This site on a WGR domain-containing protein from Bacteroidota poses a mixed chemical problem. Exposed valines offer small greasy surfaces, but they sit among acidic side chains, asparagines and backbone groups that need polar partners once water is displaced. A binder has to cover the former while satisfying the latter. All structures and outcomes here are computed rather than measured, with binding effects predicted from modelled interfaces.

Target sequence: MDRYRINFVCNKLPDQKTGLSGFKVGENYEGRAFNGLFEINAKWGSGNESKLISKSLFDEYFELVQENQYVKNSA

Starting nanobody (VHH): QVQLQESGGGLVQAGDSLRLSCAASGRTSSIRYMGWFRQAPGKEREFVAGIFVRNGNTHYADFVKGRFTISRDNVKNTVYLQMNSLKPEDTAVYYCAASREVYGVGEAGGMDYWGQGTQVTVSS

A model of the two together, with the target as the first chain:
């Protein structure tokens, strides 16, 4: 299963019902993309939690820094 | 290339309102983000407000505290900054900026294009 590193910006605060917390509008984040899904980190209390979300949900709150670009490794 | 031209600056009194405009021209279809920055004498240029072209969402520096509003007219490729309840500490040169990327937005180093600035002076 191929996974690609992505860099994205939060451009709208996620609704509480999504379970996506800890984001700030205008900030850049890293995650992974594979099989049309997006793996992103969301804060919950003191913990670090990965979430796997659809492209539809991702596009509602986030925007990729580089169009159609997935970084398999960095350097 | 993209050219940015600010207008609407001037001398006003504390408590007044002022509306800045920034007209973008040239190859504007590549712009993904536009914003306003300001620089007071002896200080670093600082972020004021920004807008994402894709969805129109906005964000602001903490010092704005609801006093300023950024908006965009997609038809005219023009961005506005409505400034209400102006204070003497808002005195600065205000710069329009734009970026082809959504990396480092809210930072001067993340912007690709700059206007020449418009002076806003708020007297007590």
């Amino acid at each position: 299963m191929d996974r690609y590193r992505i860099n994205f910006v939060c451009n709208k605060l996620p609704d509480q019902k999504t379970g996506l917390s800890g984001f700030k509008v205008g900030e850049n984040y890293e995650g992974r993309a594979f099989n049309g899904l997006f793996e992103i980190n969301a804060k919950w209390g003191s913990g670090n939690e990965s979430k796997l979300i659809s492209k539809s949900l991702f596009d509602e709150y986030f925007e990729l820094v580089q169009e159609n670009q997935y970084v398999k490794n960095s350097a | 290339q993209v050219q940015l031209q600010e207008s609407g600056g001037g001398l006003v009194q504390a408590g007044d309102s002022l509306r800045l405009s920034c007209a973008a021209s040239g190859r504007t279809s590549s712009i993904r983000y536009m914003g306003w920055f300001r620089q007071a004498p002896g200080k670093e240029r600082e972020f004021v407000a920004g807008i994402f072209v894709r969805n129109g969402n906005t964000h602001y520096a903490d010092f704005v505290k609801g006093r300023f509003t950024i908006s965009r007219d997609n038809v005219k490729n023009t961005v506005y900054l409505q400034m209400n309840s102006l204070k003497p500490e808002d005195t600065a040169v205000y710069y329009c900026a734009a970026s082809r990327e959504v990396y480092g937005v809210g930072e001067a180093g993340g912007m690709d294009y700059w206007g020449q600035g418009t002076q806003v002076t708020v007297s007590s």

Numbering runs sequentially along each chain, without an antibody scheme. Edits always refer to the binder, and each trial is compared with the incumbent, the best design so far.

At the start, binder R32 in CDR1 forms a salt bridge with target E63 and hydrogen-bonds to the backbone of target L64 and V65. CDR2 gathers around target N11, with binder F52 also touching target V9 and binder H59 resting on target V25. CDR3 lies across the target's strands, reaching V9, G26, N28 and V65.

## Trial 1: G106N

In the G106N variant, predicted recognition of the target is better. The CDR3 glycine has no steady contact, whereas asparagine brushes target V25, G26 and E27. A small polar side chain plausibly suits this partly acidic edge, and replacing glycine may steady the loop, since such light contact explains little alone. G106N is carried forward.

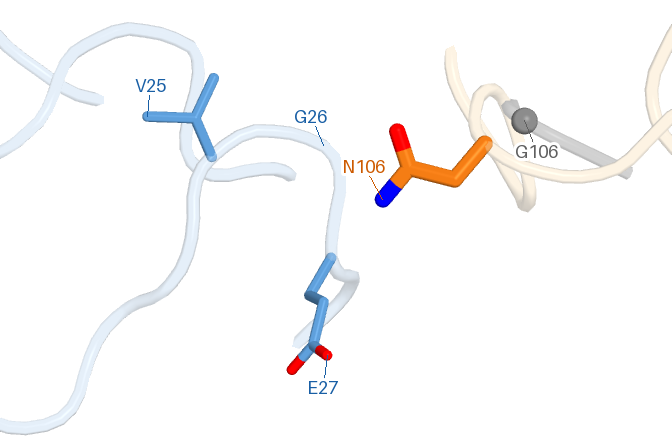
G106N beside target V25, G26 and E27, with the old side chain gray, the new one orange and target residues blue. Throughout, dashed lines are the polar contacts of just the one model drawn; the text goes by what most predictions agree on, which may be fewer bonds.

## Trial 2: V102P+A108P

For this binder, V102P+A108P is predicted to help binding. In CDR3, P102 keeps valine's packing on target V9 and E63 but gives up target V65 and a backbone hydrogen bond to N28. Position 108 has no steady contact either way. Elsewhere, binder F52 shifts from target V9 to V25, binder N57 gains a bond to the target E60 backbone, and binder G104 and V105 lose contacts.

Proline restricts the backbone, so a stiffer loop may outweigh those losses. Neither edit can be credited alone, and both enter the incumbent.

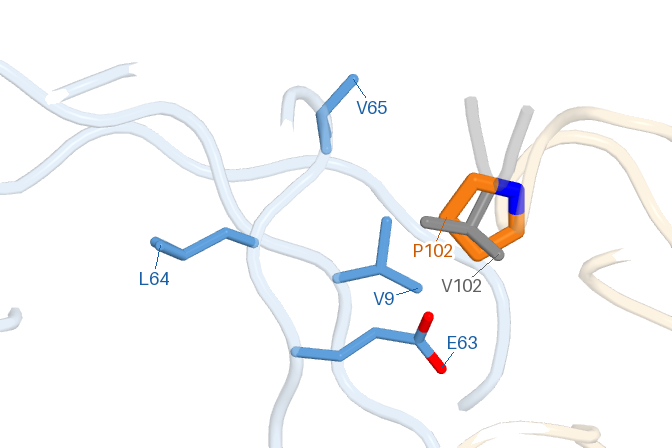
V102P with target V9, E63, L64 and V65.

## Trial 3: P102L

The P102L variant should bind about as well as the incumbent. Leucine still covers target V9 and E63, and its backbone hydrogen-bonds to target N28 and V65. Unlike proline, it has an amide hydrogen to donate. However, binder R54 trades a salt bridge with target E67 for a bond to the D59 backbone. Gains and losses apparently cancel, and P102 stays.

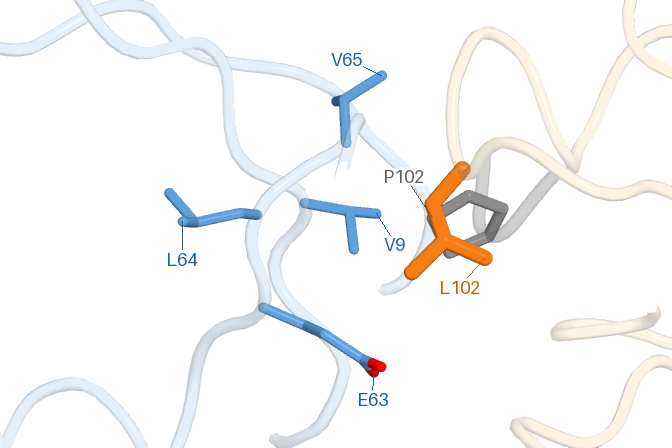
P102L with target V9, E63, L64 and V65.

## Trial 4: P102L+G104N

The pair P102L+G104N is classed as affinity-neutral in the prediction. L102 makes the same contacts as before. At CDR3 position 104, glycine's backbone bond with target G26 gives way to one from the asparagine's backbone to target N28. Since leucine alone is also neutral, asparagine appears tolerated without adding anything. Neither edit is kept.

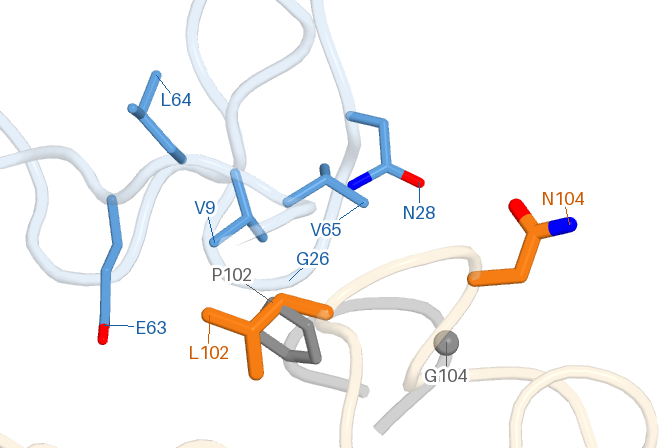
P102L+G104N with target V9, G26, N28, E63 and V65.

## Trial 5: N55Q+G104L

With N55Q+G104L, predicted binding goes down sharply. The model cannot place this variant reliably, so only the old contacts offer clues. N55 in CDR2 hydrogen-bonds to target N11 and the D59 backbone, while G104 lies backbone to backbone with target G26. Glutamine could overshoot its partners, or leucine could crowd that close approach. The incumbent stands.

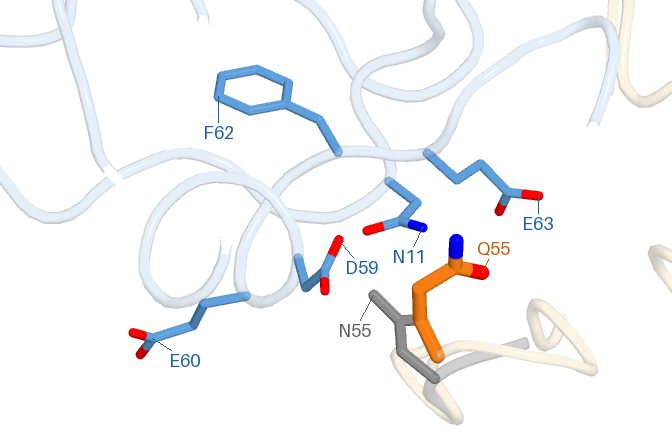
N55Q laid onto the earlier design's pose, near target N11, D59, E60 and E63.

## Trial 6: E101M

With E101M on the binder, computed affinity roughly matches the incumbent's. The CDR3 glutamate only grazes target V65, while methionine settles against V65 and Q66. A flexible hydrophobic chain is a reasonable partner for valine, yet the extra contact brings no clear benefit. E101 stays.

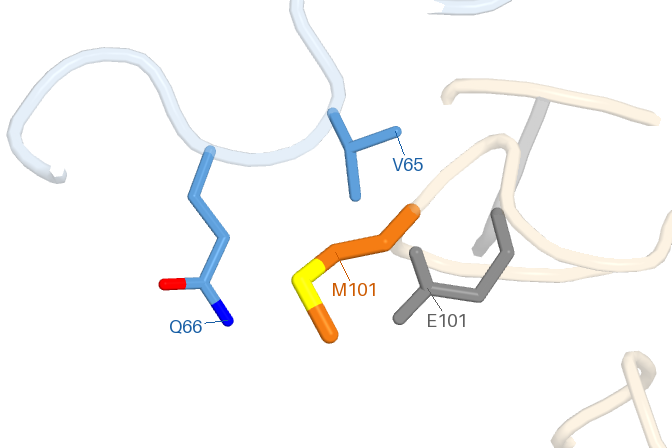
E101M beside target V65 and Q66.

## Trial 7: N55R+Y103R

Recognition of the target is predicted to improve in the N55R+Y103R variant. R55 keeps the hydrogen bond to the target D59 backbone but drops the one to N11. In CDR3, tyrosine covers target V9, N28 and V65, whereas arginine retains only V65. Binder F52 returns to target V9, binder R32 reaches target E67, and binder E101 leans on target V65.

Neither new arginine forms a salt bridge, but added positive charge may suit the acidic surroundings. Their contributions cannot be separated, and both are carried forward.

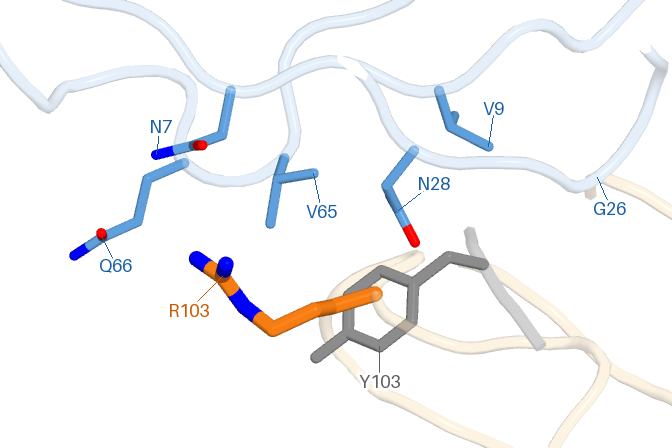
Y103R with target N7, V9, N28, V65 and Q66.

## Trial 8: R54M+E101S

R54M+E101S is expected to hinder binding severely. R54 in CDR2 pairs with target E67, whereas uncharged methionine merely skims target E63. Serine, shorter than glutamate, gives up most of the packing on target V65 and Q66, and binder R32 loses its bond to the V65 backbone. Both edits seem to loosen the hold on the same stretch of target, and neither is kept.

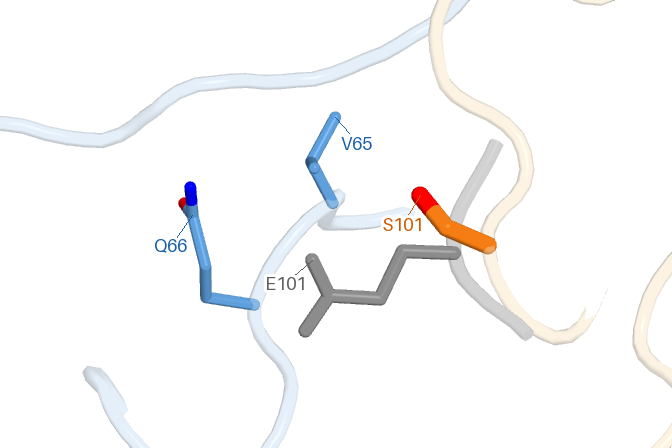
E101S beside target V65 and Q66.

## Trial 9: P102L+G104F

The P102L+G104F variant should bind less tightly than the incumbent. Leucine swaps proline's current packing on target V65 for a backbone bond to it, and binder E101 loses its V65 packing too. F104 keeps glycine's backbone bond to target N28, but its ring finds no partner. Phenylalanine's bulk is the likelier problem, although leucine's neutral results come from an earlier incumbent. Both edits are dropped.

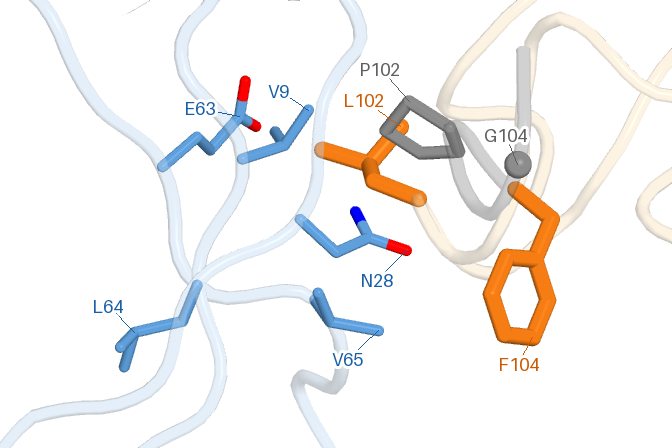
P102L+G104F with target V9, N28, E63, L64 and V65.

## Trial 10: F52Q+R55H

The prediction classes F52Q+R55H as strongly affinity-reducing. No dependable bound structure emerges. In the incumbent's CDR2, F52 lies against target V9 and N11, and R55 reaches the target D59 backbone. Glutamine removes a hydrophobic ring, while histidine offers less reach and usually no charge. Either loss could matter, and the incumbent is unchanged.

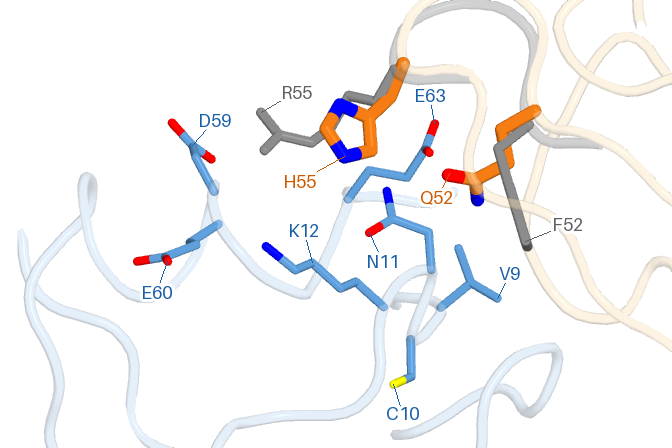
F52Q+R55H laid onto the earlier design's pose, near target V9, N11, D59 and E63.

## Trial 11: R32H+T58I

Modelled binding falls steeply with R32H+T58I. Histidine makes no steady contact, forfeiting arginine's salt bridge to target E63, its bonds to the L64 and V65 backbone and its packing on E67. Binder R54 switches from target E67 to E63, apparently without making up the loss. CDR2 position 58 has no steady contact before or after, so R32H is the likelier cause. Neither edit is kept.

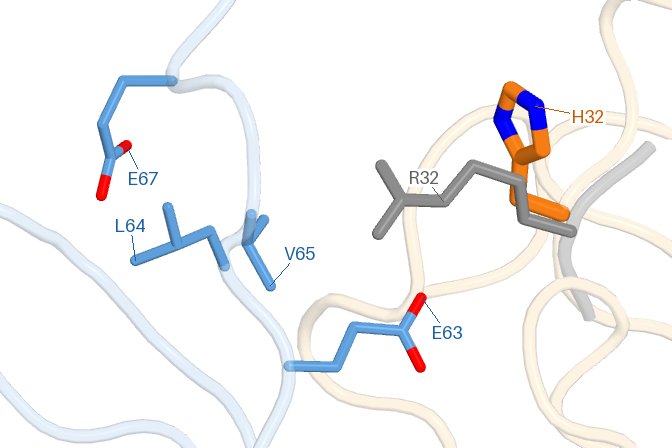
R32H with target E63, L64, V65 and E67.

## Trial 12: N57H+P102F

With N57H+P102F, predicted affinity is far below the incumbent's. H57 in CDR2 keeps asparagine's packing on target N11 and adds K12, while F102 touches the same residues as proline. Binder E101 loses target V65, and binder G104 loses its bond to target N28. The edited positions' own contacts do not explain so large a drop, though a bulky ring may displace CDR3. The incumbent holds.

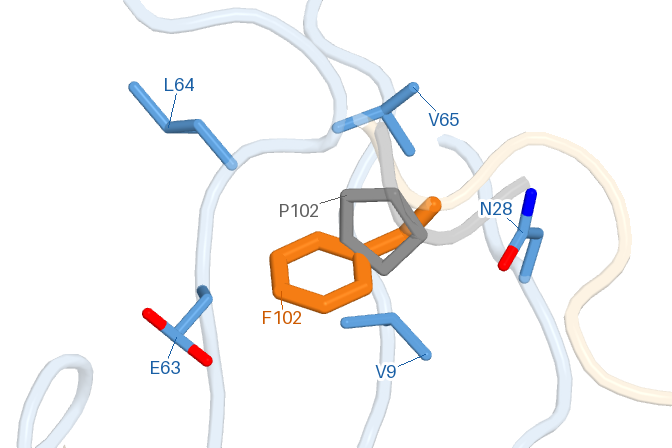
P102F with target V9, N28, E63, L64 and V65.

## Trial 13: V105N+N106Y

In the V105N+N106Y variant, predicted recognition is much poorer. Its placement on the target is uncertain. In the incumbent, V105 rests on target G26 and N106 lightly touches target V25 through E27. Glycine leaves a flat surface that may suit valine better than a polar amide, and tyrosine may be too large next door. Both CDR3 edits are discarded.

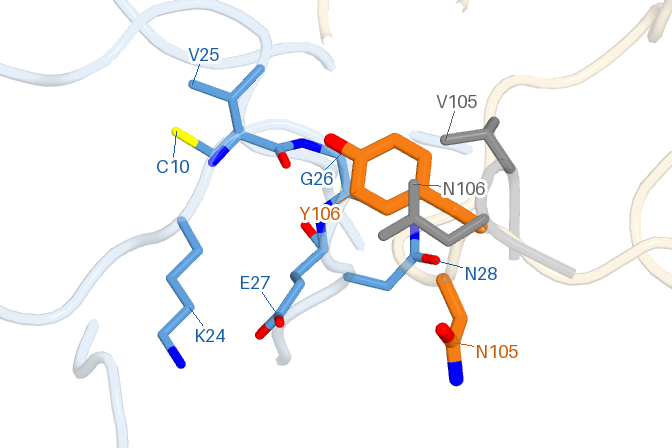
V105N+N106Y laid onto the earlier design's pose, near target V25, G26, E27 and N28.

## Trial 14: F52Y+R103K

For this binder, F52Y+R103K is predicted to hinder binding greatly. Both edits look conservative, yet the model finds no convincing pose. Tyrosine adds a hydroxyl to the ring that covers target V9 and N11, and lysine keeps the charge but changes the shape presented to target V65. Ring character and charge alone appear insufficient, though the responsible edit is unknown. Neither is kept.

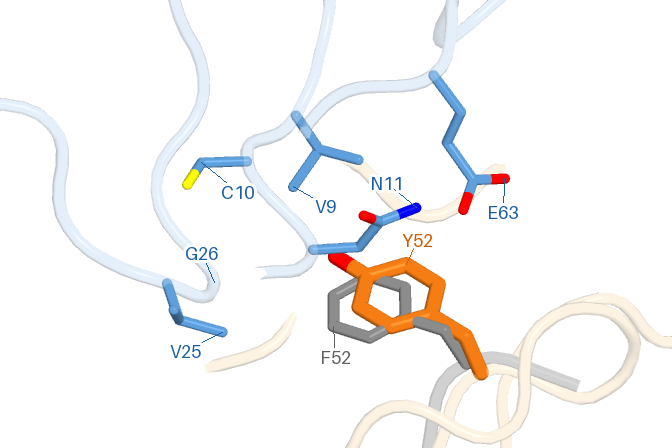
F52Y laid onto the earlier design's pose, near target V9, N11, V25 and E63.

## Trial 15: R103T+N106R

The R103T+N106R variant should bind far less tightly than the incumbent. There is no trustworthy pose to inspect. Threonine shortens the side chain lying on target V65, while arginine puts a long one beside target V25, G26 and E27. Net charge is unchanged, which suggests that placement and fit matter too. The incumbent remains.

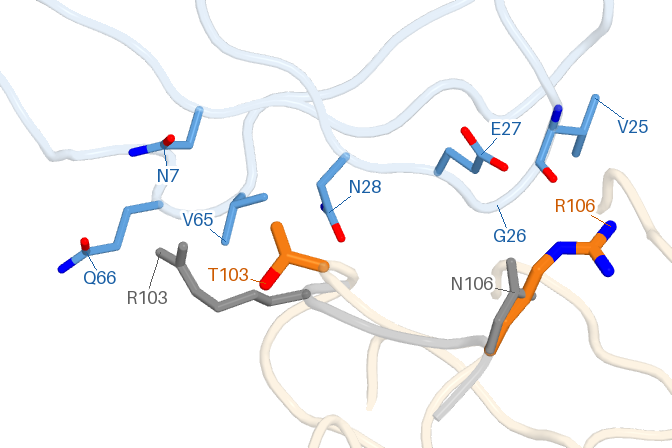
R103T+N106R laid onto the earlier design's pose, near target V25, G26, E27 and V65.

## Trial 16: F52A+T58K

F52A+T58K is classed as strongly affinity-reducing by the prediction. The bound arrangement is again unresolved. Alanine removes the ring covering target V9 and N11, whereas lysine replaces a threonine with no steady target contact. Lost packing at position 52 is the simpler explanation, although T58K is untested alone. Both are dropped.

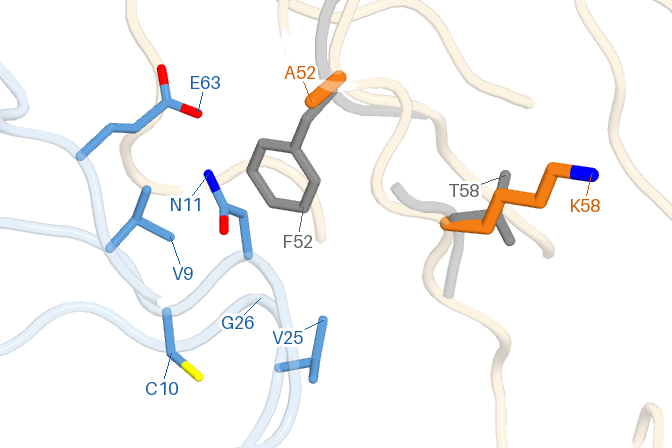
F52A+T58K laid onto the earlier design's pose, near target V9, N11, V25 and E63.

## Trial 17: R32H+R54Y

With R32H+R54Y, expected binding goes down a long way. The model gives no reliable placement. These edits remove the arginines paired with target E63 and E67, and neither ring offers the same charge and flexible reach. That fits the earlier results at both positions without apportioning the loss. The incumbent keeps its arginines.

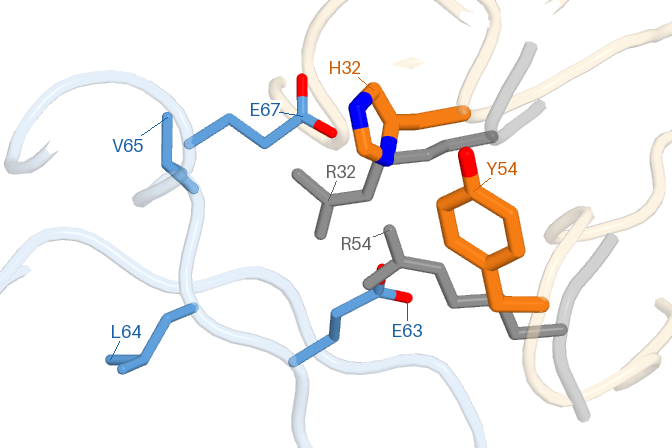
R32H+R54Y with target E63, L64, V65 and E67.

## Trial 18: N57K+E101D

With N57K+E101D on the binder, computed affinity is greatly decreased. No well-defined complex results. Lysine replaces the compact amide on target N11 and could be repelled by neighbouring target K12. Aspartate shortens the side chain resting on target V65 and Q66. Both explanations are tentative, and neither edit is adopted.

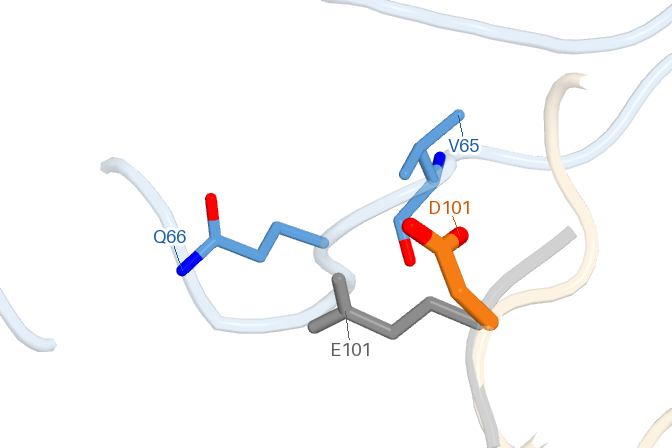
E101D laid onto the earlier design's pose, beside target V65 and Q66.

## Trial 19: R54K+N57L

Predicted recognition is far poorer in the R54K+N57L variant. Its pose is too uncertain to show new contacts. Lysine retains the charge but may not reproduce arginine's pairing with target E67, while leucine puts a purely hydrophobic group against polar target N11. The incumbent is unchanged.

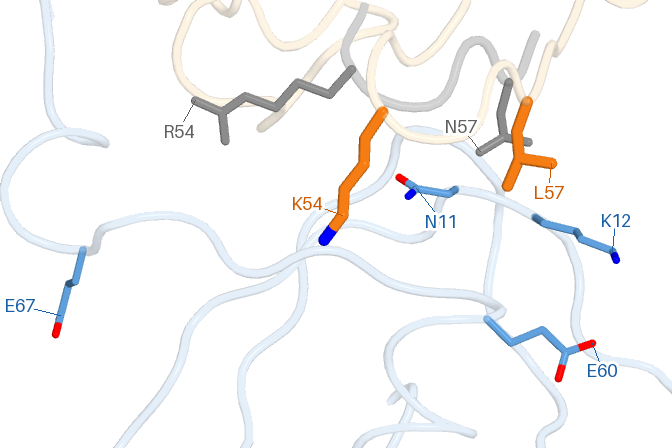
R54K+N57L with target N11, K12, E60 and E67.

## The resulting design and the site's preferences

The best design overall comes from trial 7 and carries N55R+V102P+Y103R+G106N+A108P. It is predicted to bind far better than the start, with a confidently modelled interface.

Final sequence: QVQLQESGGGLVQAGDSLRLSCAASGRTSSIRYMGWFRQAPGKEREFVAGIFVRRGNTHYADFVKGRFTISRDNVKNTVYLQMNSLKPEDTAVYYCAASREPRGVNEPGGMDYWGQGTQVTVSS

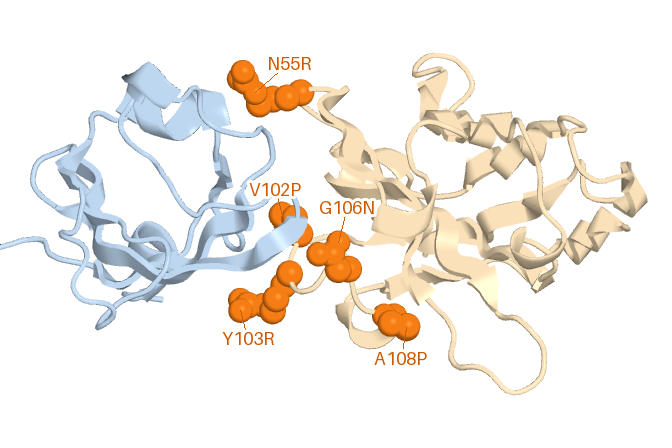
The final complex, with the target pale blue, the binder pale orange and side chains that differ from the start as orange spheres.

The predictions favor long, positive side chains facing the target's acidic stretch: binder R32 for target E63 and the adjoining backbone, R54 for target E67, and R55 for the target D59 backbone. They favor phenylalanine at binder position 52 over target V9 and N11, with a compact asparagine at 57. Every variant altering 32, 52, 54 or 57 fares far worse, although each also carries a second edit.

In CDR3, the predictions favor proline at 102 against target V9, E63 and V65, with leucine comparable on an earlier incumbent. P108 accompanies it without steady target contact. Positions 101 and 103 appear to need length to reach target V65, supplied by glutamate or methionine at 101 and arginine at 103. Along target V25 to N28, modest side chains seem to suit: glycine or asparagine at 104, valine at 105 and asparagine at 106.

The modelled results argue against bulky rings at binder positions 102, 104 and 106, against shortening 101 or 103, and against assuming that lysine can stand in for arginine. Those warnings rest on paired edits and remain inferences. Extra contact is no guarantee either, since the better designs here sometimes give contacts up.